Mutating a nanobody against a Halieaceae thioredoxin

The surface that this nanobody covered on its target, a putative thioredoxin from Halieaceae, consisted mostly of loops, with acidic side chains among aromatic and aliphatic ones. All structures and binding outcomes here came from computed predictions, not measurements.

Target sequence: MSFKRHWLALLLLLLGFSVQAESVKEGQLAPALNLPLLGARADESMSLEALRGKVVYLDFWASWCGPCRLSFPQLEALRQELGPRGFEVLAVNVDEFEDDALAFLDAIPVTYPVVRDADADSPARYGILGMPTGLLLDREGVVKRVHQGYRRSDGEKLRKEIVQLLESTE

Starting nanobody: EVQLVESGGGLVQPGGSLTLSCAASGFDFSIFYMAWYRQAPGKKRELVAGISRSGRARYMDSVKGRFTISRDNAKNSVYLQMNSLRAEDTAVYYCAAIARSFVYERYWGQGTLVTVSS

A model of the two together, with the target as the first chain:
Amino acid sequence: MSFKRHWLALLLLLLGFSVQAESVKEGQLAPALNLPLLGARADESMSLEALRGKVVYLDFWASWCGPCRLSFPQLEALRQELGPRGFEVLAVNVDEFEDDALAFLDAIPVTYPVVRDADADSPARYGILGMPTGLLLDREGVVKRVHQGYRRSDGEKLRKEIVQLLESTE
Amino acid sequence: EVQLVESGGGLVQPGGSLTLSCAASGFDFSIFYMAWYRQAPGKKRELVAGISRSGRARYMDSVKGRFTISRDNAKNSVYLQMNSLRAEDTAVYYCAAIARSFVYERYWGQGTLVTVSS
Repeated sequence: MSFKRHWLALLLLLLGFSVQAESVKEGQLAPALNLPLLGARADESMSLEALRGKVVYLDFWASWCGPCRLSFPQLEALRQELGPRGFEVLAVNVDEFEDDALAFLDAIPVTYPVVRDADADSPARYGILGMPTGLLLDREGVVKRVHQGYRRSDGEKLRKEIVQLLESTE
Repeated sequence: EVQLVESGGGLVQPGGSLTLSCAASGFDFSIFYMAWYRQAPGKKRELVAGISRSGRARYMDSVKGRFTISRDNAKNSVYLQMNSLRAEDTAVYYCAAIARSFVYERYWGQGTLVTVSS
């Protein structure tokens, strides 16, 4: 009993596609992130999943980033003011040397969580184009704003955007 | 196309020496921060040494005094001279290039294996 089978050889032409990380855009769910806390609590981790229900400012920063020295005090002030209403900052550090990040925090202390991305893999997953970059997330983790860079006047604009998100779901 | 190609890995006895090289292409090497990382079996990848665009070197404590990072901008290359090698230096060594500016970029090489055993 002979069955003829025609096996079509699947010729996968390996086209030279460059795989490029796509920038996370407004309206998209932020990619998953789960990283150890920076410094002495590095045996603990923080994830974006753990922050669901809060409006989150996800801040990508490094100690060599000049505008980060300006943004950190303003973000801390916003977190202290709006934290009781459900706002949080999660800062993602990408320094090559952890000691540089720790020295930065010694000079500009903050109370919000700072996590360490030792391989600096998360900027590519988020399509981060520069430092600092902040993503303002709603309570479901959806990106509502992308903040590229940071100027002194940005704190007021950011505050209004945070309050709007806090109120839209109350 | 950005490429970082490591070479110079191999088997060496404790106390021995190796020089790793990383040849770069597809970007302006002279303005990038360059670094060596390593990943031992079953461990997370860790920084070893970095060198600024102007040639200022920095080292993790575990290698300070034994390893020397250098760069040659004319050859688009970064080097890691490893002396007084120990068993704990056994790892895959990776070259990394980092744009430390408002335009952030980070690239990795494929790695080169260094094995230190008697």

Numbering runs sequentially along each chain, not by an antibody scheme. Mutated residues always belonged to the binder, and the partners named for them belonged to the target. The binder's three variable loops, CDR1 to CDR3, shared the interface with its framework, where Leu47 and Met60 lay against target Phe97 and Arg45 paired with target Asp119.

The first mutant had arginine in place of Glu105, a CDR3 residue with no steady target contact. With it, the target was predicted to be engaged about as well as by the starting design. The arginine reached Ala124 and hydrogen-bonded to the Ile128 backbone, but these contacts brought no net advantage, and the mutation was set aside.

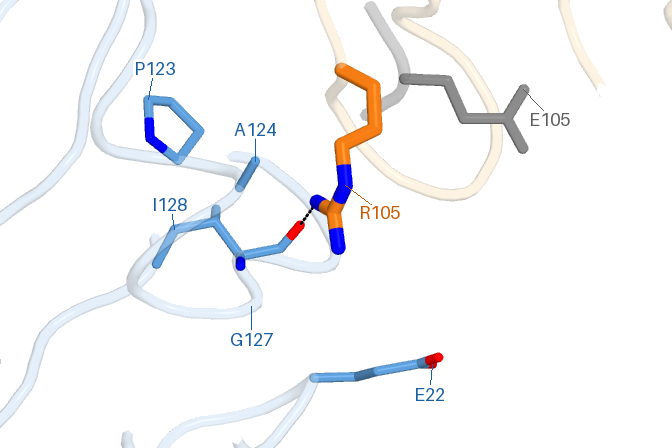
Arginine (orange) in place of Glu105 (gray), with target Pro123, Ala124 and Ile128 (blue). Here and below, any dashes link polar atoms that lie close in one sampled model; the text counts only contacts that most of the models share.

Serine was tried in place of CDR3's Phe102, which grazed Leu129, Gly130 and Met131. Modelled binding dropped sharply, and the binder could not be placed reliably. Such light contacts did not explain so large a loss.

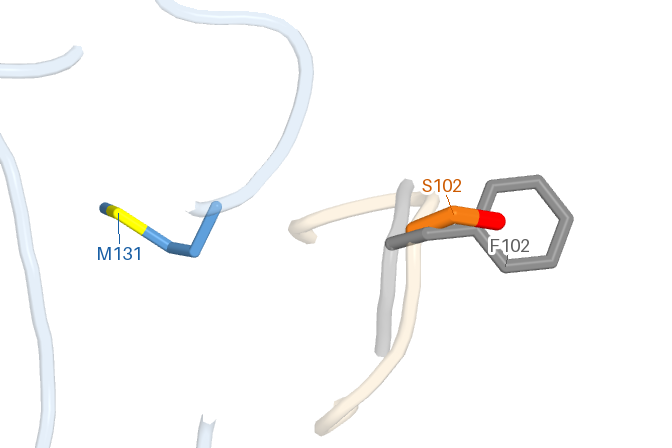
Serine in place of Phe102, with target Met131.

Next came serine in place of Arg58, a CDR2 residue that lay against Phe97 and formed a salt bridge with Asp100. Introduced into the starting design, it produced a large loss in predicted binding and left the pose uncertain. Short, neutral serine could probably supply neither the packing nor the charge pairing.

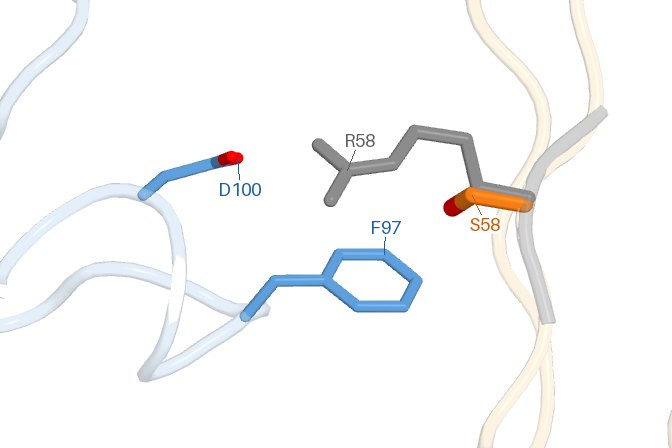
Serine in place of Arg58, overlaid on the earlier pose with target Phe97 and Asp100.

A triple mutant carried phenylalanine in place of Arg58, valine in place of Arg100 and isoleucine in place of Val103. In CDR3, Arg100 had rested on Trp64 and paired with Glu96, while Val103 had brushed Leu129 and Gly130. The binder's predicted hold loosened greatly, with no dependable pose. Losing the salt bridges to Asp100 and Glu96 was a plausible cause, though no single mutation could be blamed.

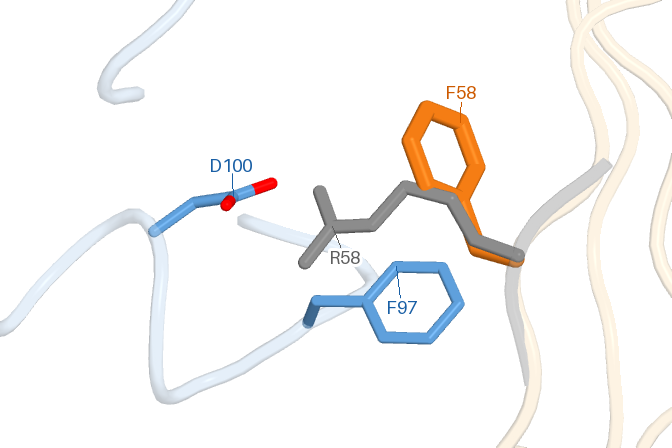
Phenylalanine in place of Arg58, overlaid on the earlier pose with target Phe97 and Asp100.

Another mutant put tyrosine in place of Ile98, isoleucine in place of Arg100 and serine in place of Arg106. All three original CDR3 residues met Glu96, the isoleucine by packing and the arginines by salt bridges. This variant's computed grip was far looser than before, and its position was unresolved. Stripping positive charge from around Glu96 may have been responsible, as may the bulkier tyrosine.

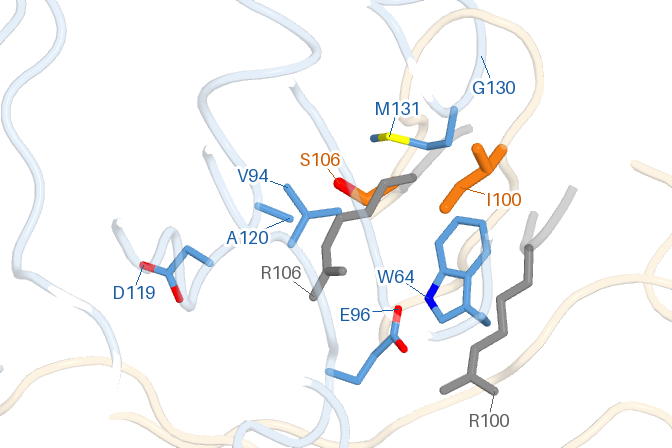
Isoleucine and serine in place of Arg100 and Arg106, overlaid on the earlier pose with target Trp64, Glu96 and Ala120.

Leucine in place of Tyr33, a CDR1 residue touching Glu96, was combined with glutamate in place of Phe102 and aspartate in place of Arg106. The target was predicted to be engaged far worse than by the starting design, and no clear pose emerged. New negative charges probably suited this acidic surface poorly.

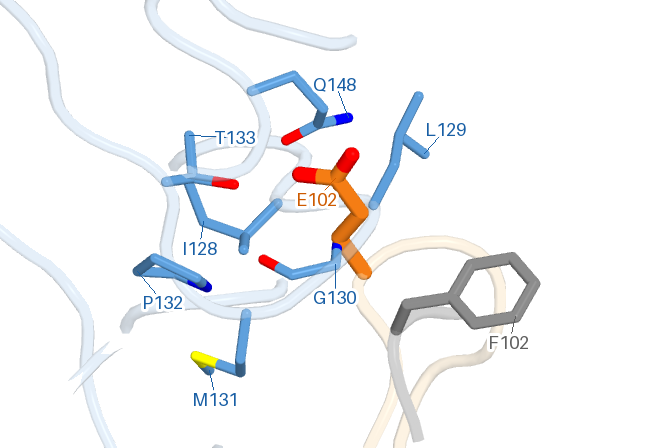
Glutamate in place of Phe102, overlaid on the earlier pose with target Leu129, Gly130 and Met131.

Alanine was then tried in place of Arg106, which touched Ala120 besides pairing with Glu96. Modelled binding fell steeply, leaving no trustworthy pose. This single change showed that the arginine mattered in itself, presumably through its charge and reach.

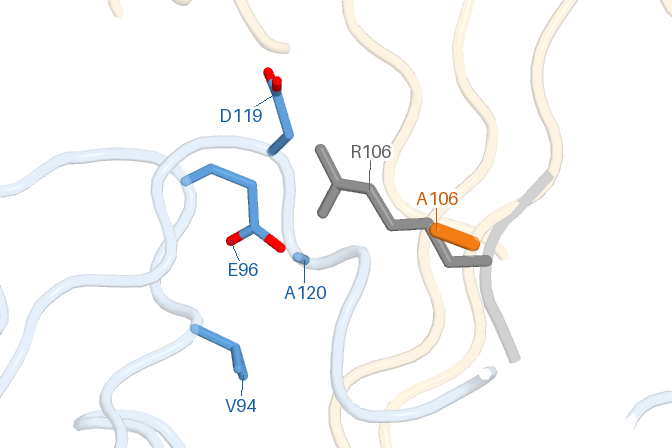
Alanine in place of Arg106, overlaid on the earlier pose with target Glu96 and Ala120.

The next mutant had phenylalanine in place of Tyr33, threonine in place of Ser101 and glycine in place of Tyr104. In CDR3, Ser101 had skimmed Trp64 and Met131, while Tyr104 had nestled among Trp64, Pro123, Gly130 and Met131, its backbone hydrogen-bonded to that of Leu129. Together the mutations produced a large predicted loss, with no settled pose. Removing the ring at 104 seemed the likeliest cause, but was not isolated here.

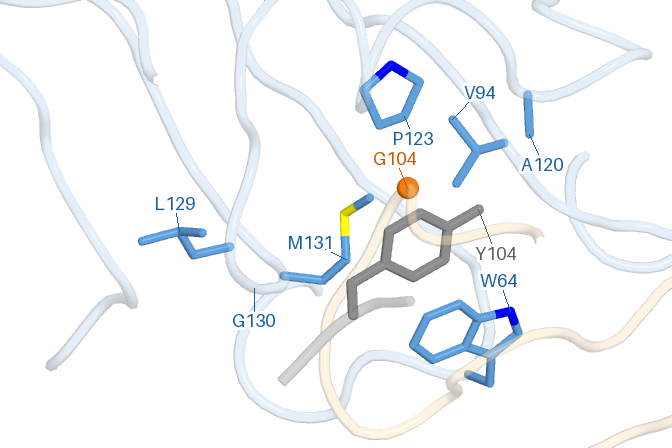
Glycine in place of Tyr104, overlaid on the earlier pose with target Trp64, Pro123 and Met131.

Aspartate went in place of Ser52, a CDR2 residue without a stable target partner. With it, the binder's predicted hold tightened. The aspartate made no steady contact either, so the contacts did not explain the gain. This mutant became the best design so far, and Asp52 was carried forward.

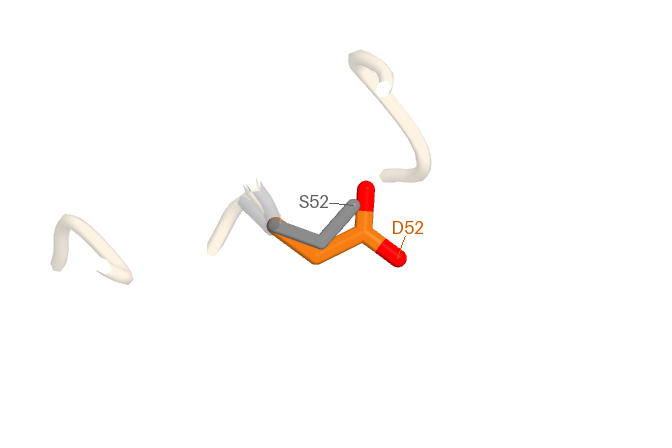
Aspartate in place of Ser52, with no target residue near enough to draw.

To that design were added phenylalanine in place of Tyr33, aspartate in place of CDR2's Arg53 and arginine in place of Glu105. Of the old residues, only Tyr33 had steadily touched the target, at Glu96. The variant's modelled grip was about as tight as before, and it was not kept. Phe33 still met Glu96, Asp53 found no partner and Arg105 only grazed Leu129, suggesting that little of importance had changed.

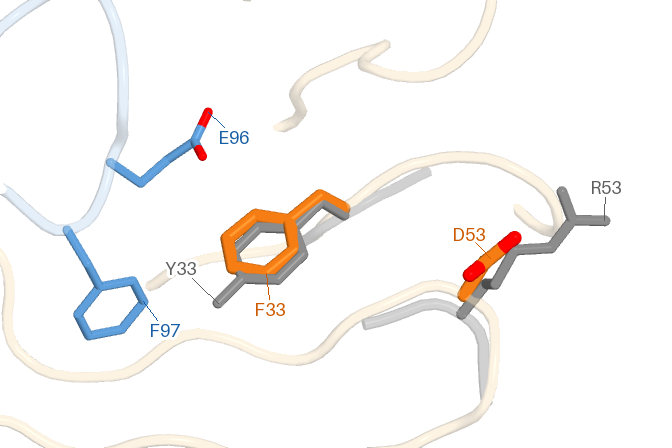
Phenylalanine and aspartate in place of Tyr33 and Arg53, with target Glu96 and Phe97.

Phenylalanine in place of Gly50, a CDR2 residue just touching Phe97, came with histidine in place of Arg100 and isoleucine in place of Val103. The target was predicted to be engaged far worse than by the best design so far, in no reliable pose. Histidine, shorter and mostly uncharged, probably could not replace arginine at Glu96, and a ring at 50 may have crowded the interface.

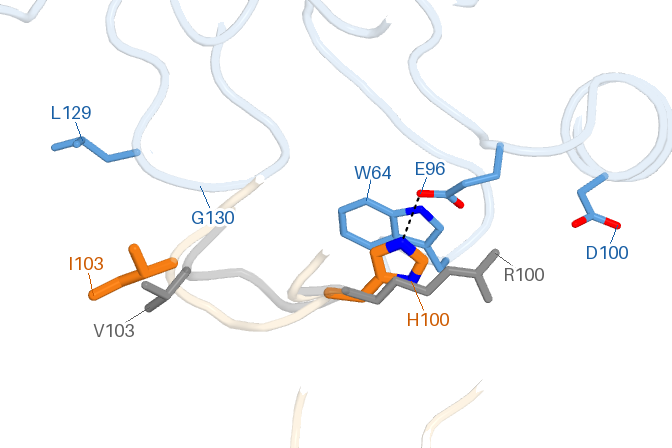
Histidine and isoleucine in place of Arg100 and Val103, with target Trp64, Glu96 and Leu129.

Isoleucine was tried in place of Tyr104, whose neighbours included target Trp64 and Pro123. Computed binding dropped heavily, and the binder's placement became doubtful. Hydrophobic character alone was evidently not enough; a branched side chain probably could not fill the site as the flat ring had.

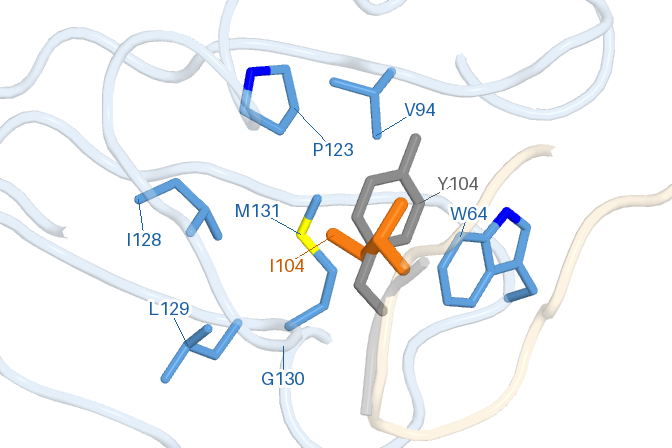
Isoleucine in place of Tyr104, with target Trp64, Pro123 and Met131.

Three CDR3 mutations followed: arginine in place of Ala99, serine in place of Phe102 and arginine in place of Glu105. Ala99 had brushed Trp64, Phe102 had skimmed Leu129 through Met131, and Glu105 had lacked a steady partner. Introduced into the best design so far, they produced a gain in predicted binding, and all three were carried forward. Ser102 formed a backbone-to-backbone hydrogen bond with Met131, while Arg99 and Arg105 only grazed Trp64 and Leu129, respectively. Because the same serine alone had been very damaging in the starting design, its effect apparently depended on the surrounding sequence, and no one mutation could take the credit.

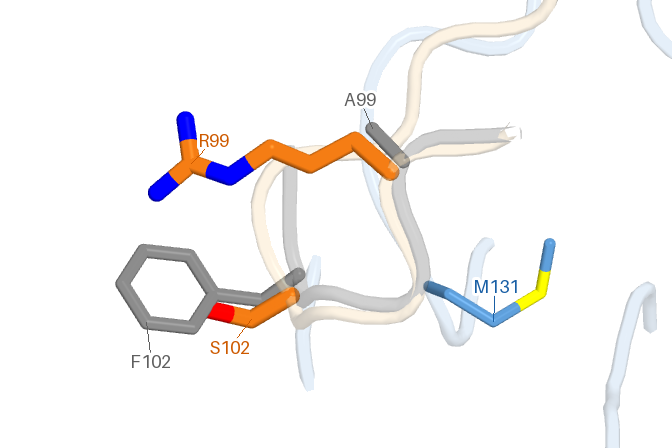
Serine and arginine in place of Phe102 and Ala99, with target Met131.

This new design received lysine in place of Tyr33, aspartate in place of Arg58 and methionine in place of Ser102, altering partners of Glu96, Asp100 and Met131. Its predicted hold loosened greatly, and no convincing pose remained. Repulsion between the new aspartate and target Asp100 was one plausible contributor.

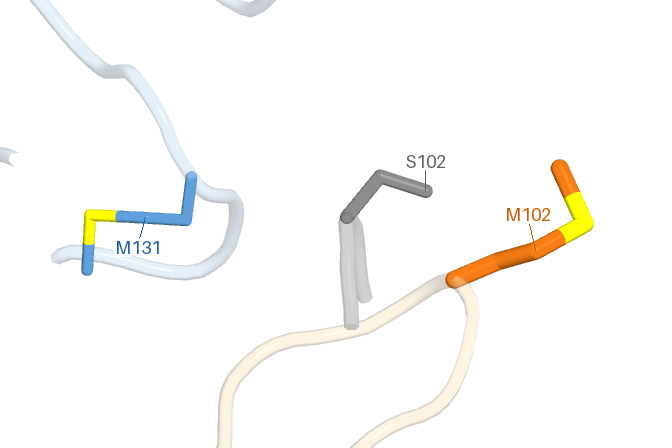
Methionine in place of Ser102, overlaid on the earlier pose with target Met131.

Another mutant had isoleucine in place of Arg58, leucine in place of Ile98 and isoleucine in place of Arg99. Arg58 had met Phe97 and Asp100, Ile98 had met Glu96, and Arg99 had brushed Trp64. The variant's computed grip was far looser than before, with its orientation unclear. Loss of the Asp100 salt bridge was again a suspect, although the other changes could have contributed.

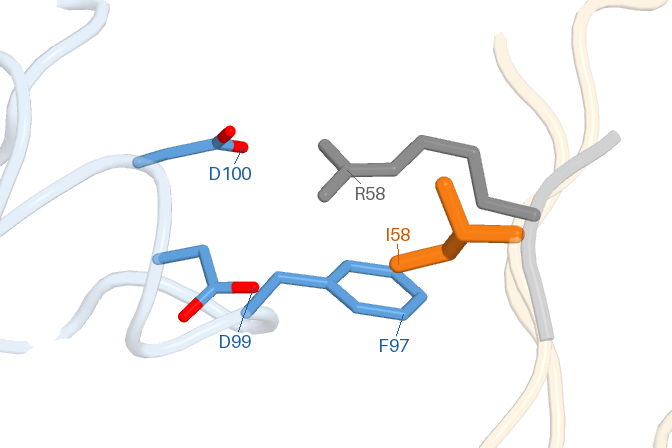
Isoleucine in place of Arg58, overlaid on the earlier pose with target Phe97, Asp99 and Asp100.

Tyrosine alone then went in place of Arg58, beside Phe97 and Asp100. The target was predicted to be engaged far worse than by the best design so far, without a well-defined pose. A ring could in principle lie against Phe97 but could not form a salt bridge, suggesting that this position needed positive charge.

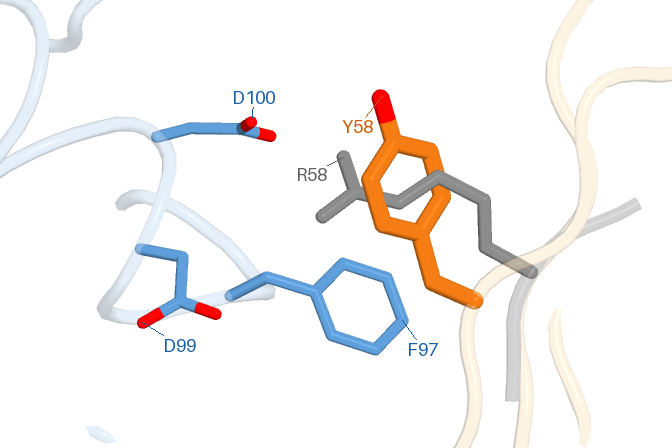
Tyrosine in place of Arg58, with target Phe97, Asp99 and Asp100.

Phenylalanine was tried by itself in place of Tyr33, which rested against Glu96. Modelled binding held about steady, and the mutation was not adopted. The new ring kept the same contact, so the tyrosine hydroxyl appeared dispensable.

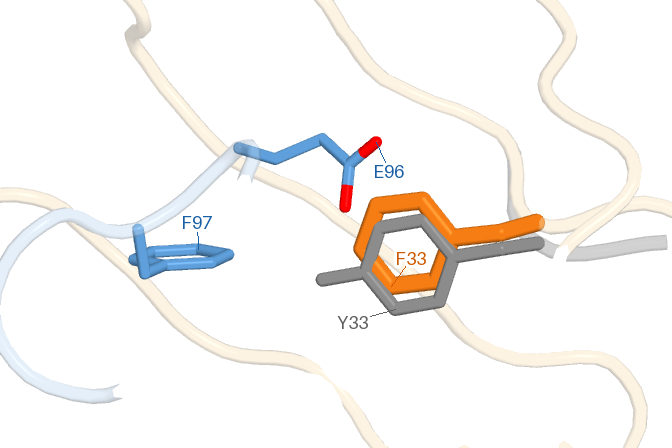
Phenylalanine in place of Tyr33, with target Glu96 and Phe97.

Proline went in place of Ser102, whose backbone was hydrogen-bonded to that of Met131. Introduced into the best design so far, it produced a loss in predicted binding. Proline merely grazed Leu129 and Gly130, while binder Arg45 lost a salt bridge to target Asp121 and binder Tyr104 lost its packing against target Gly130. Proline has no amide hydrogen and restricts the backbone, either of which could have cost the Met131 bond.

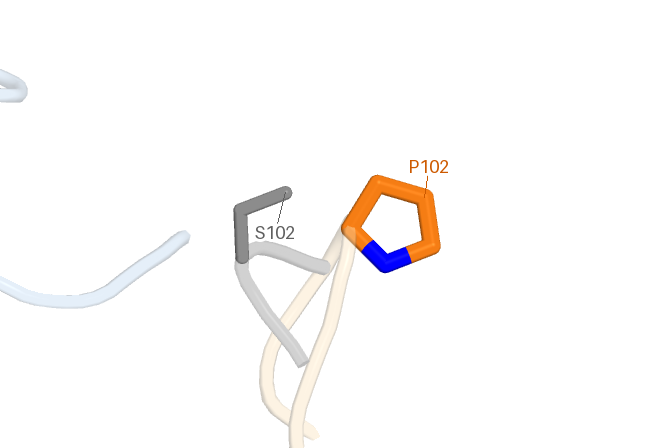
Proline in place of Ser102, with the old binder overlaid on the new pose and no target residue near enough to draw.

The best design overall carried aspartate in place of Ser52, arginine in place of Ala99, serine in place of Phe102 and arginine in place of Glu105. It was predicted to bind far better than the starting nanobody, through a confidently modelled interface.

Final sequence: EVQLVESGGGLVQPGGSLTLSCAASGFDFSIFYMAWYRQAPGKKRELVAGIDRSGRARYMDSVKGRFTISRDNAKNSVYLQMNSLRAEDTAVYYCAAIRRSSVYRRYWGQGTLVTVSS

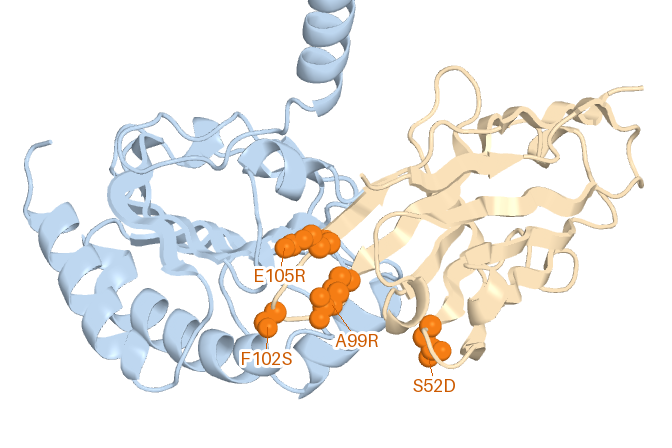
The final complex, with the target pale blue, the binder pale orange and the mutated side chains as orange spheres.

The predictions favored a binder that met this target's acidic residues with arginines: Arg58 at target Asp100, Arg100 and Arg106 at target Glu96, and framework Arg45 at target Asp119 and Asp121. Single mutations supported Arg58 and Arg106, whereas Arg100 was changed only in combinations and Arg45 never. They also favored tyrosine at binder position 104, against target Trp64, Pro123 and Met131, and accepted either tyrosine or phenylalanine at 33. Aspartate at 52 helped for no visible reason, and serine at 102, bonded through its backbone to target Met131, was favored only in the company of Asp52, Arg99 and Arg105. The changes to avoid, by these predictions, were neutral or acidic replacements for the salt-bridging arginines, loss of the ring at 104, and proline at 102.